# A nanobody against a Streptomyces NUDIX protein

The target was a NUDIX domain-containing protein from Streptomyces. Its site combined loops rich in proline and alanine with short stretches of strand and several charged side chains.

Target sequence: MSGTDACPVDVTVLLQREDGRVLLVPRPGPLAPPTGVLRHGEPVTARALSEVRRQTGVGVDPGDLEFCHLVHRRTAGGRGRLAVVFTAQRWTGRPRPATVWADPARPPAARTPRTAALLAEFTAGALLSLQGWTVADGGEA

Starting nanobody: QVQLQESGGGLVQAGGSLRLSCAASGSSVSDNLVTWYRQAPGKQREWVATMFADGSTNYASSVEGRFTLSRDNAKNTVYLQMNSLKPEDTAVYYCNLYRDSENYWGQGTQVTVSS

Folding the sequences together gives this model.
């Protein structure tokens, strides 16, 4: 991540089975969907496909990658990050053994808070989520 | 009717070791995701370590290199070996098993590390 004022962009892919479960991977930290940081000089979809292959071992055809939603998260110090979230319902190969298929409404306790928020937003059908930009007014959280 | 029982907690001096056990009934530890959490007084529950069904493991950065997960399938038990314990490791340690989109929790075992 650069040390400039540029807003970093994360790319996340929710691989979804016919039963609605999504694939979570152990890196980084507790369980989360495959995620990476967009690099200069590449399309966002290429980053998505690359991270799925790298983190899960499966391949997603570009035509099977669908836009899901955009998350704009406020981080420490008042800066922000964007996360572009895709879904895919078809892939080739089998996920690596150290992965977990999870019901997005009832995920494993072993997930990051960011993963919990993402899965809740996904379940709700959100197209745009603003996390941490709303300041509580008069005690409202 | 999945049930989990933690054991092995106690009082130990800094630098010491403890081995926690999570004995399961009603489901196999080898077929499911098993996770250790801990909670210190006045703090939120913190992820410690996870064992996957294939036996692979993942650790929180605060404990990596000091804590080790292992499993005895014949006893249906997951162990957390805790070495080089520090006062900040003081907490109630909980075992979690995730099966069929349900989280099952034990009652916890207290670990106290004195300085």
């Amino acid at each position: 991540m650069s040390g400039t004022d540029a807003c970093p962009v994360d790319v996340t892919v929710l691989l979804q089975r016919e039963d609605g479960r999504v694939l979570l991977v152990p890196r980084p930290g507790p369980l989360a969907p495959p995620t990476g940081v967009l690099r200069h000089g590449e399309p966002v979809t290429a980053r998505a496909l690359s991270e799925v292959r790298r983190q899960t071992g499966v391949g997603v055809d570009p035509g099977d990658l669908e836009f899901c939603h955009l998350v704009h998260r406020r981080t420490a110090g008042g800066r922000g990050r964007l996360a572009v979230v895709f879904t895919a319902q078809r892939w080739t190969g089998r996920p690596r053994p150290a992965t977990v298929w999870a019901d997005p409404a009832r995920p494993p306790a072993a997930r990051t808070p960011r993963t919990a928020a993402l899965l809740a937003e996904f379940t709700a059908g959100a197209l745009l989520s603003l996390q941490g930009w709303t300041v509580a007014d008069g005690g409202e959280a | 009717q999945v049930q989990l029982q933690e054991s092995g907690g106690g009082l130990v001096q800094a630098g010491g070791s403890l081995r926690l056990s999570c004995a399961a009934s009603g489901s196999s530890v080898s077929d499911n995701l098993v996770t250790w959490y801990r909670q210190a007084p006045g703090k939120q529950r913190e992820w410690v370590a996870t064992m996957f069904a294939d036996g692979s493991t993942n650790y929180a950065s605060s404990v990596e290199g000091r804590f080790t997960l292992s499993r005895d399938n014949a006893k249906n038990t997951v162990y957390l070996q805790m070495n080089s314990l520090k006062p900040e490791d003081t907490a109630v340690y909980y075992c979690n098993l995730y099966r069929d989109s349900e989280n099952y929790w034990g009652q916890g075992t207290q670990v106290t590390v004195s300085s």

Every structure and binding outcome here was predicted by computer, and none was measured. Residues were numbered sequentially along each chain, without an antibody numbering scheme. Each candidate carried substitutions in the binder and was compared with the parent sequence, the best design up to that point.

## CDR3 and the target's 107–109 backbone

The first change, Asn103→Tyr in CDR3, was predicted to loosen the binder's hold greatly. Asn103 had hydrogen-bonded to the backbone of target Pro107 and Ala109 while resting against Pro108. No reliable pose emerged with tyrosine, perhaps because its ring could not fit where the compact amide had.

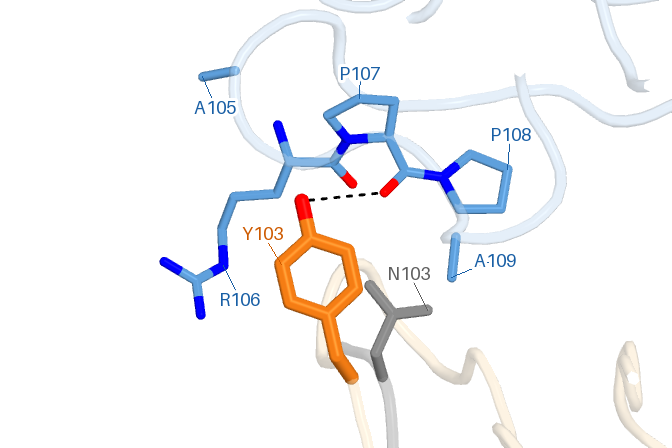
Asn103→Tyr is shown beside target residues Ala105 to Ala109, with the old side chain gray, the new one orange and the target's residues blue. Only one of the repeated predictions is pictured each time, with dashes for its possible hydrogen bonds; only those that persist from model to model count as bonds in the text.

If tested, Ser56→Leu with Asn103→Phe was expected to come out far behind the parent sequence. Ser56 in CDR2 had only grazed target Ala98. The candidate could not be placed with confidence. Phenylalanine lacks the hydrogen-bonding amide of Asn103, a plausible cause, though the leucine may have contributed.

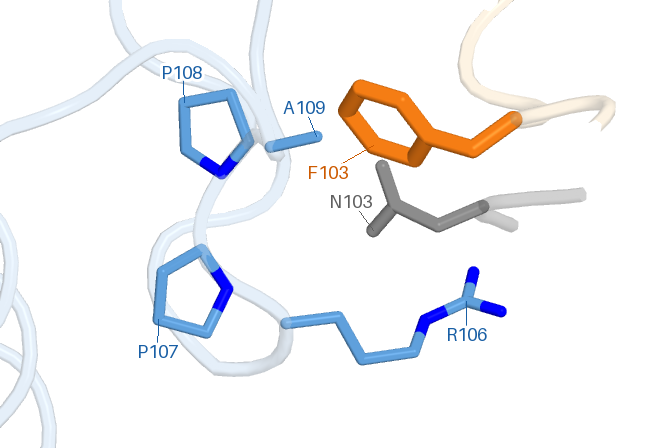
Asn103→Phe is shown with target Arg106, Pro107, Pro108 and Ala109.

## CDR1, CDR2 and the proline-rich loops

The likely effect of Ala53→Pro with Asp54→Ser was stronger predicted binding, and both were carried forward. Neither residue at CDR2 position 53 made steady contact, and Ser54 lay against target Pro97 as aspartate had. Elsewhere, binder Phe52 gained target Thr99, and binder Tyr98 and Ser101 gained hydrogen bonds to target Asp103, while some packing on target Val100 and Ala110 disappeared. A stiffer, less charged loop may have reseated the binder.

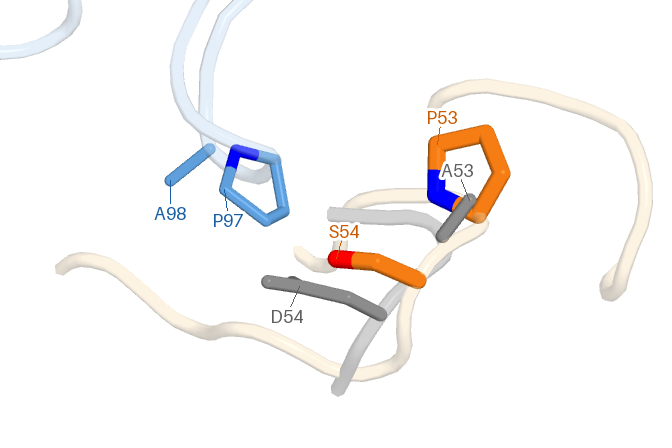
Ala53→Pro and Asp54→Ser are shown near target Pro97 and Ala98.

With Leu33→Glu and Ser54→Gly, the binder was predicted to rank far below the parent sequence. Leu33 in CDR1 had leaned on target Pro108, and Ser54 on target Pro97. No dependable pose remained. A charge in nonpolar surroundings or a more flexible CDR2 could have been responsible.

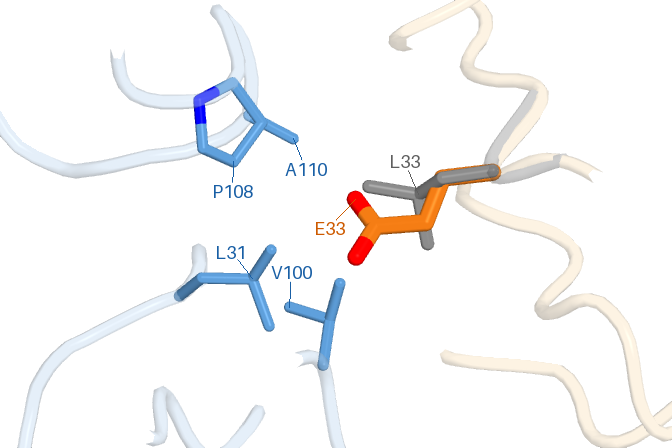
Leu33→Glu is laid onto the earlier pose among target Leu31, Val100, Pro108 and Ala110.

The change of Leu33→Met with Thr35→Pro made the modelled hold much looser. Met33 met target Leu31 and Ala110 instead of Pro108, while Pro35 kept threonine's contact with target Ala110. Binder Phe52 lost target Leu31 and Thr99. Methionine may have displaced that ring, or proline, which lacks a backbone NH, may have disturbed the binder's strand.

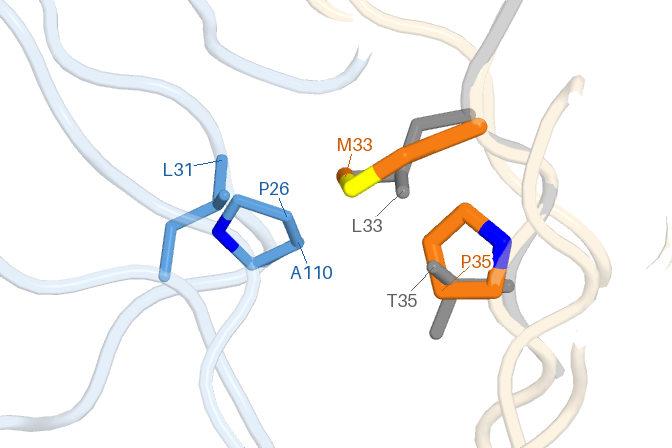
Leu33→Met and Thr35→Pro are shown with target Pro26, Leu31 and Ala110, the old binder laid onto the new pose.

In a test, Asn58→Arg was expected to fall behind the parent sequence. Asn58 in CDR2 had touched target Pro26 and hydrogen-bonded to the backbone of target Gly29. Arginine kept the packing but lost the bond, suggesting that its long, charged side chain suited this loop less well.

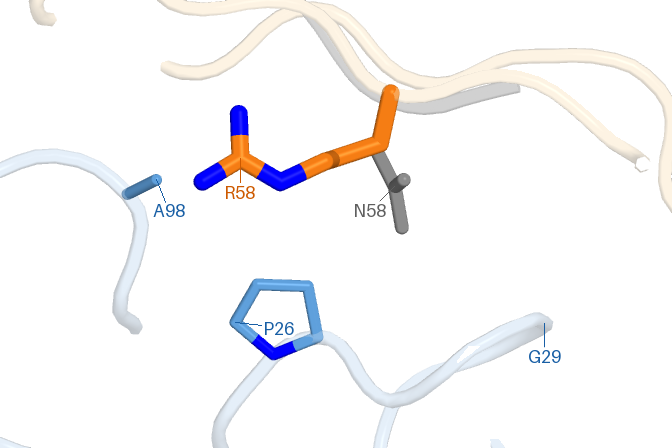
Asn58→Arg is shown beside target Pro26, Gly29 and Ala98.

## CDR3 and CDR2 across the site

Asp100→Glu was predicted to leave binding neither stronger nor weaker, so the parent sequence stood. Both CDR3 acids merely brushed target Arg21, and the extra methylene added no contact in this setting.

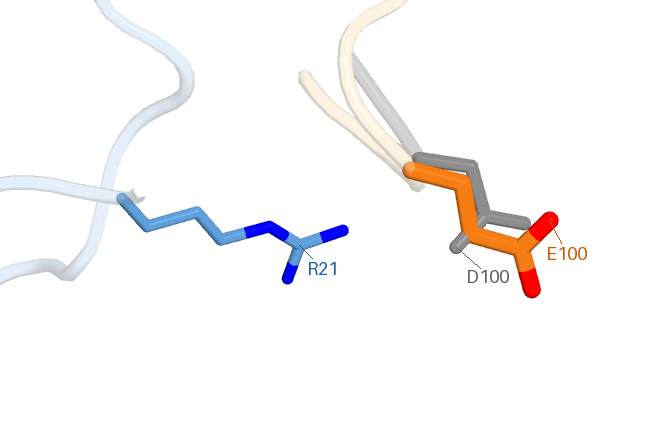
Asp100→Glu is shown with target Arg21.

With Pro53→Ala, Ser54→Asp and Asn103→His, the candidate was expected to rank far below the parent sequence. It had no trustworthy pose. The first two substitutions restored the starting CDR2, which had supported a defined interface, leaving histidine as the only difference from the start. Although polar, its ring apparently could not replace asparagine against the backbone of target Pro107 and Ala109.

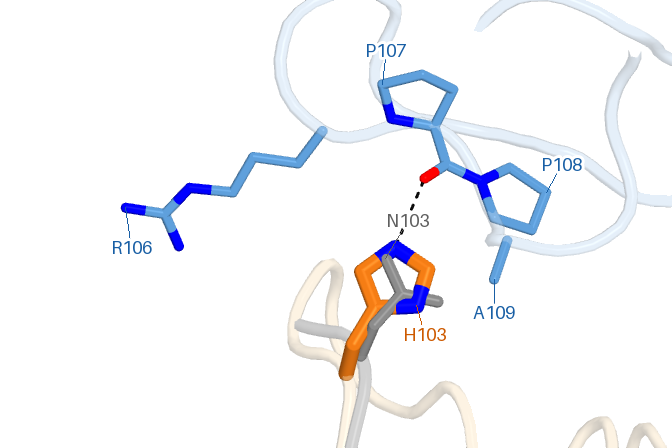
Asn103→His is shown beside target Arg106 to Ala109.

The change Thr50→Leu tightened the predicted hold and was kept. Threonine in CDR2 had scarcely reached target Ala110, whereas leucine settled against target Pro30 and Leu31. Binder Phe52 also regained target Val100, and binder Ser101 formed a hydrogen bond to target Arg21. The larger aliphatic side chain probably covered this nonpolar patch better than a small hydroxyl-bearing one.

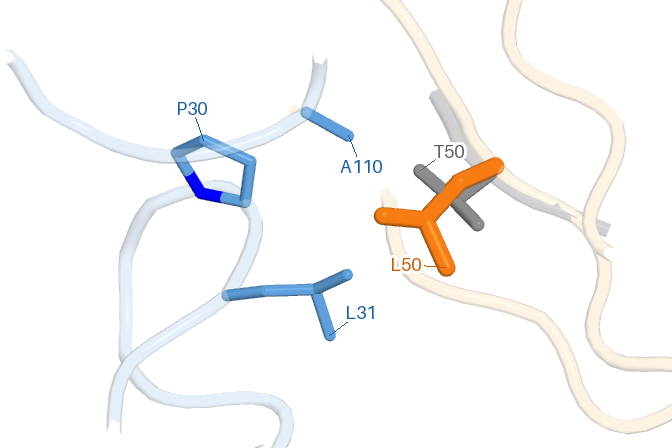
Thr50→Leu is shown with target Pro30, Leu31 and Ala110.

If tested together, Asp31→Gly, Arg99→Asp and Asp100→Glu were expected to come out ahead of the parent sequence, and all were adopted. Binder positions 31 and 99 had no lasting contact before or after. Glu100, however, now formed salt bridges with target Arg17 and Arg21, lay against Arg21 and Trp101, and hydrogen-bonded through its backbone to Arg21 and the backbone of Asp103. It also approached the like charge of target Asp19, and binder Ser101 lost its bond to target Asp103 and its packing on Arg106.

Glutamate alone had earlier made no difference. Its new reach may therefore have depended on the accompanying substitutions or on binder Leu50, and no single substitution could take the credit.

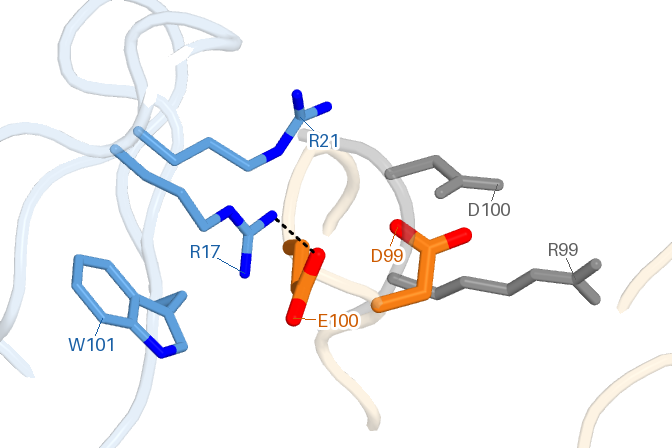
Asp100→Glu and Arg99→Asp are shown with target Arg17, Arg21 and Trp101, the old binder laid onto the new pose.

The likely effect of Ser54→Asn was weaker predicted binding. Ser54 by now hydrogen-bonded to the backbone of target Pro97, and asparagine retained only the packing. Binder Leu33, Phe52 and Ser56 also lost contact with target Pro108, Val100 and Pro97, respectively. The small hydroxyl group seemed to allow closer seating.

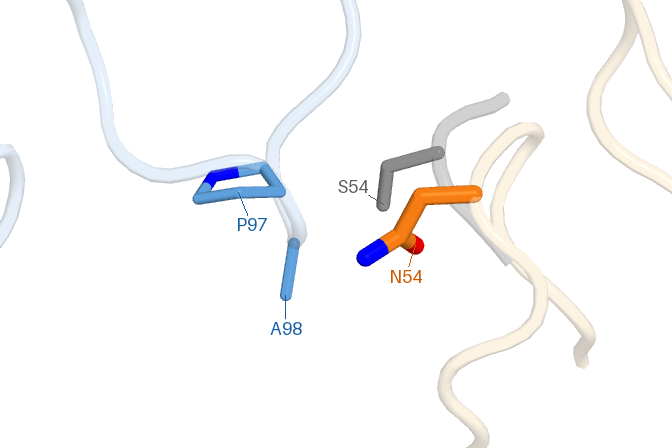
Ser54→Asn is shown beside target Pro97 and Ala98.

With Leu50→Thr, Pro53→Ala and Glu100→Asp, the binder was predicted to rank below the parent sequence. These reversions removed the contacts of Leu50 with target Pro30 and of Pro53 with target Val100. The shorter Asp100 kept only a salt bridge to target Arg21. Binder Asn58 recovered its bond to target Gly29, which the parent sequence lacked, but this apparently did not offset the combined losses.

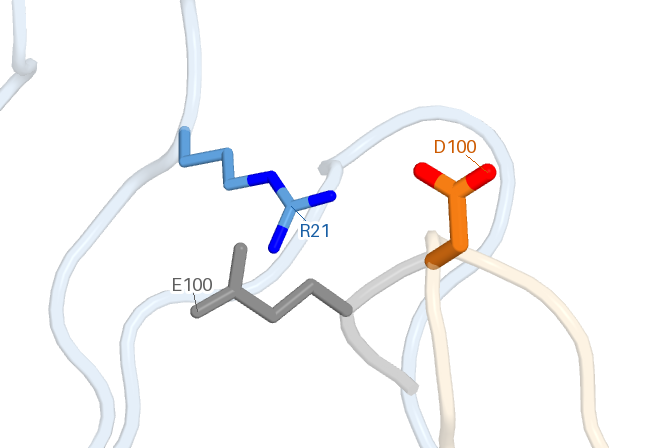
Glu100→Asp is shown with target Arg21, the old binder laid onto the new pose.

The combined change of Asn58→Arg, Glu100→Asp and Asn103→His left the predicted hold far looser. Asn58 had only skimmed target Pro26 and Pro30, but Glu100 had engaged the target's arginines and Asn103 its loop backbone. No credible pose was found, as with every earlier ring at position 103, although the effects could not be separated here.

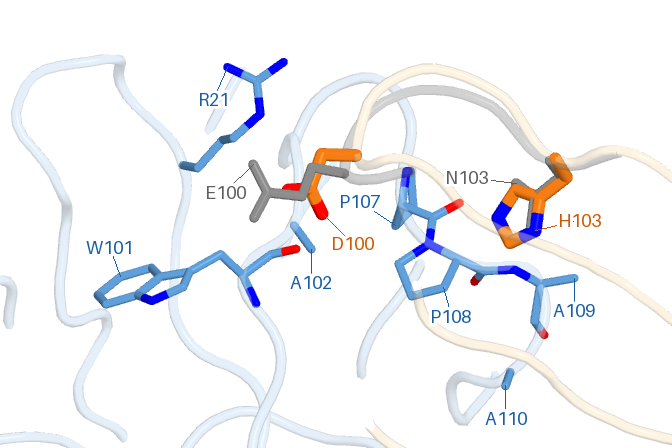
Glu100→Asp and Asn103→His are laid onto the earlier pose near target Arg21, Trp101 and Pro107 to Ala110.

A test of Leu50→Phe, Glu100→Met and Ser101→Asp was expected to put the candidate far behind the parent sequence. Leu50 had rested on target Pro30, and the backbone of Ser101 had bonded to target Arg106. The new pose was too uncertain to interpret. Methionine could not supply the salt bridges of Glu100, and the added ring or relocated charge may also have interfered.

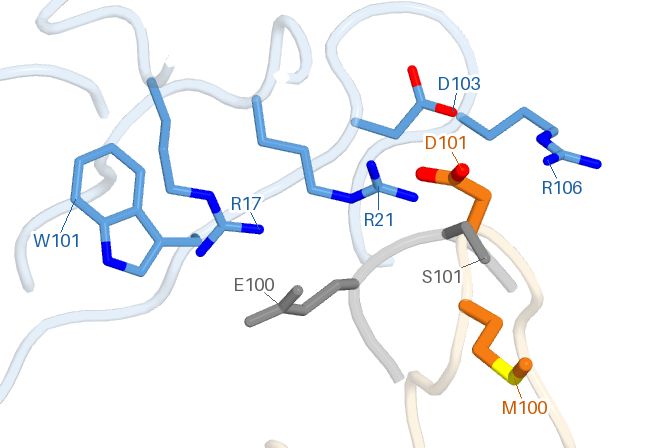
Glu100→Met and Ser101→Asp are laid onto the earlier pose among target Arg17, Arg21, Trp101, Asp103 and Arg106.

## Packing around target Val100 and Pro108

Leu33→Trp with Pro53→Thr was predicted to make binding much weaker. Leu33 had touched target Pro108 and Pro53 target Val100, and no reliable arrangement replaced these contacts. The indole may have been too bulky, or threonine may have relaxed a useful bend in CDR2.

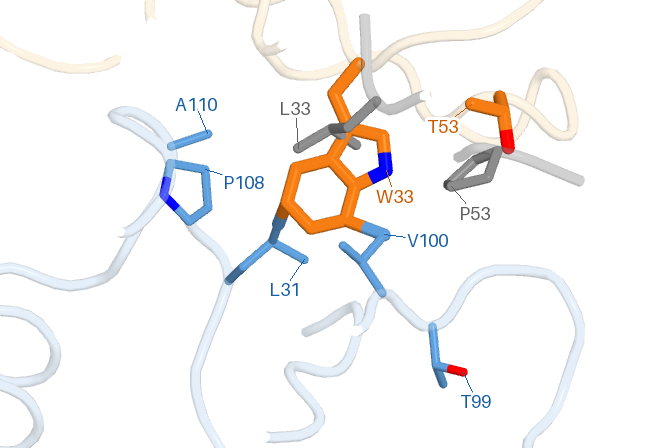
Leu33→Trp and Pro53→Thr are shown with target Leu31, Thr99, Val100, Pro108 and Ala110.

With Ser56→Thr and Tyr98→Trp, the binder was expected to rank far below the parent sequence. Ser56 had lain against target Pro97 and Ala98. Tyr98 in CDR3 had nestled among target Ala102, Arg106, Pro107 and Pro108, hydrogen-bonding to the backbone of Asp103 and Arg106. The candidate could not be confidently positioned. Tryptophan's larger ring and missing hydroxyl offered one explanation, though threonine's added branch was not excluded.

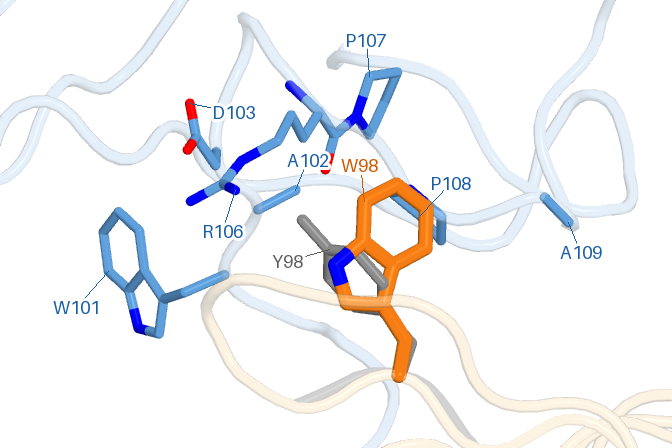
Tyr98→Trp is laid onto the earlier pose beside target Trp101 to Asp103 and Arg106 to Ala109.

## The assembled interface

The best design carried Asp31→Gly, Thr50→Leu, Ala53→Pro, Asp54→Ser, Arg99→Asp and Asp100→Glu. It was predicted to bind far better than the starting nanobody, and its interface was modelled with confidence.

Final sequence: QVQLQESGGGLVQAGGSLRLSCAASGSSVSGNLVTWYRQAPGKQREWVALMFPSGSTNYASSVEGRFTLSRDNAKNTVYLQMNSLKPEDTAVYYCNLYDESENYWGQGTQVTVSS

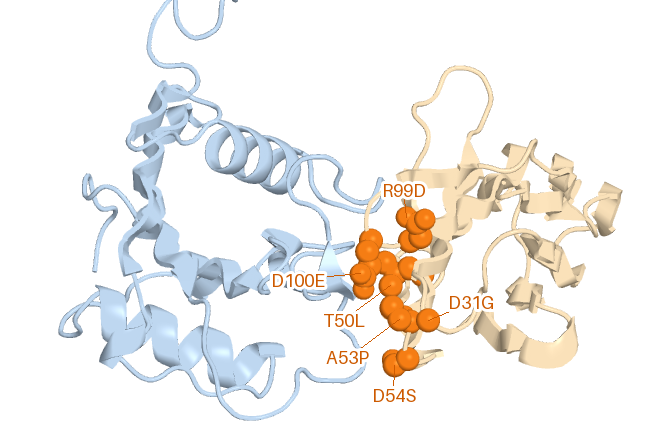
The whole final complex is shown with the target pale blue, the binder pale orange and the side chains that differ from the start as orange spheres.

The predictions favored a binder that hydrogen-bonded to the target's backbone through Tyr37, Tyr98 and a compact amide at 103. Against the proline-rich loops and nearby strand, they favored nonpolar Leu33, Leu50, Phe52 and Pro53, with small serines at 54 and 56 and framework Trp47 and Trp105 alongside. Acids suited the target's arginines: binder Glu102 paired with target Arg106, and binder Glu100, in the company of Gly31 and Asp99, reached target Arg17 and Arg21.

The predictions disfavored rings at binder position 103, arginine at 58 and asparagine at 54. Candidates that replaced Leu33 or Tyr98, put proline at 35 or removed the acid at 100 also fared much worse in the modelling, though each carried other substitutions as well.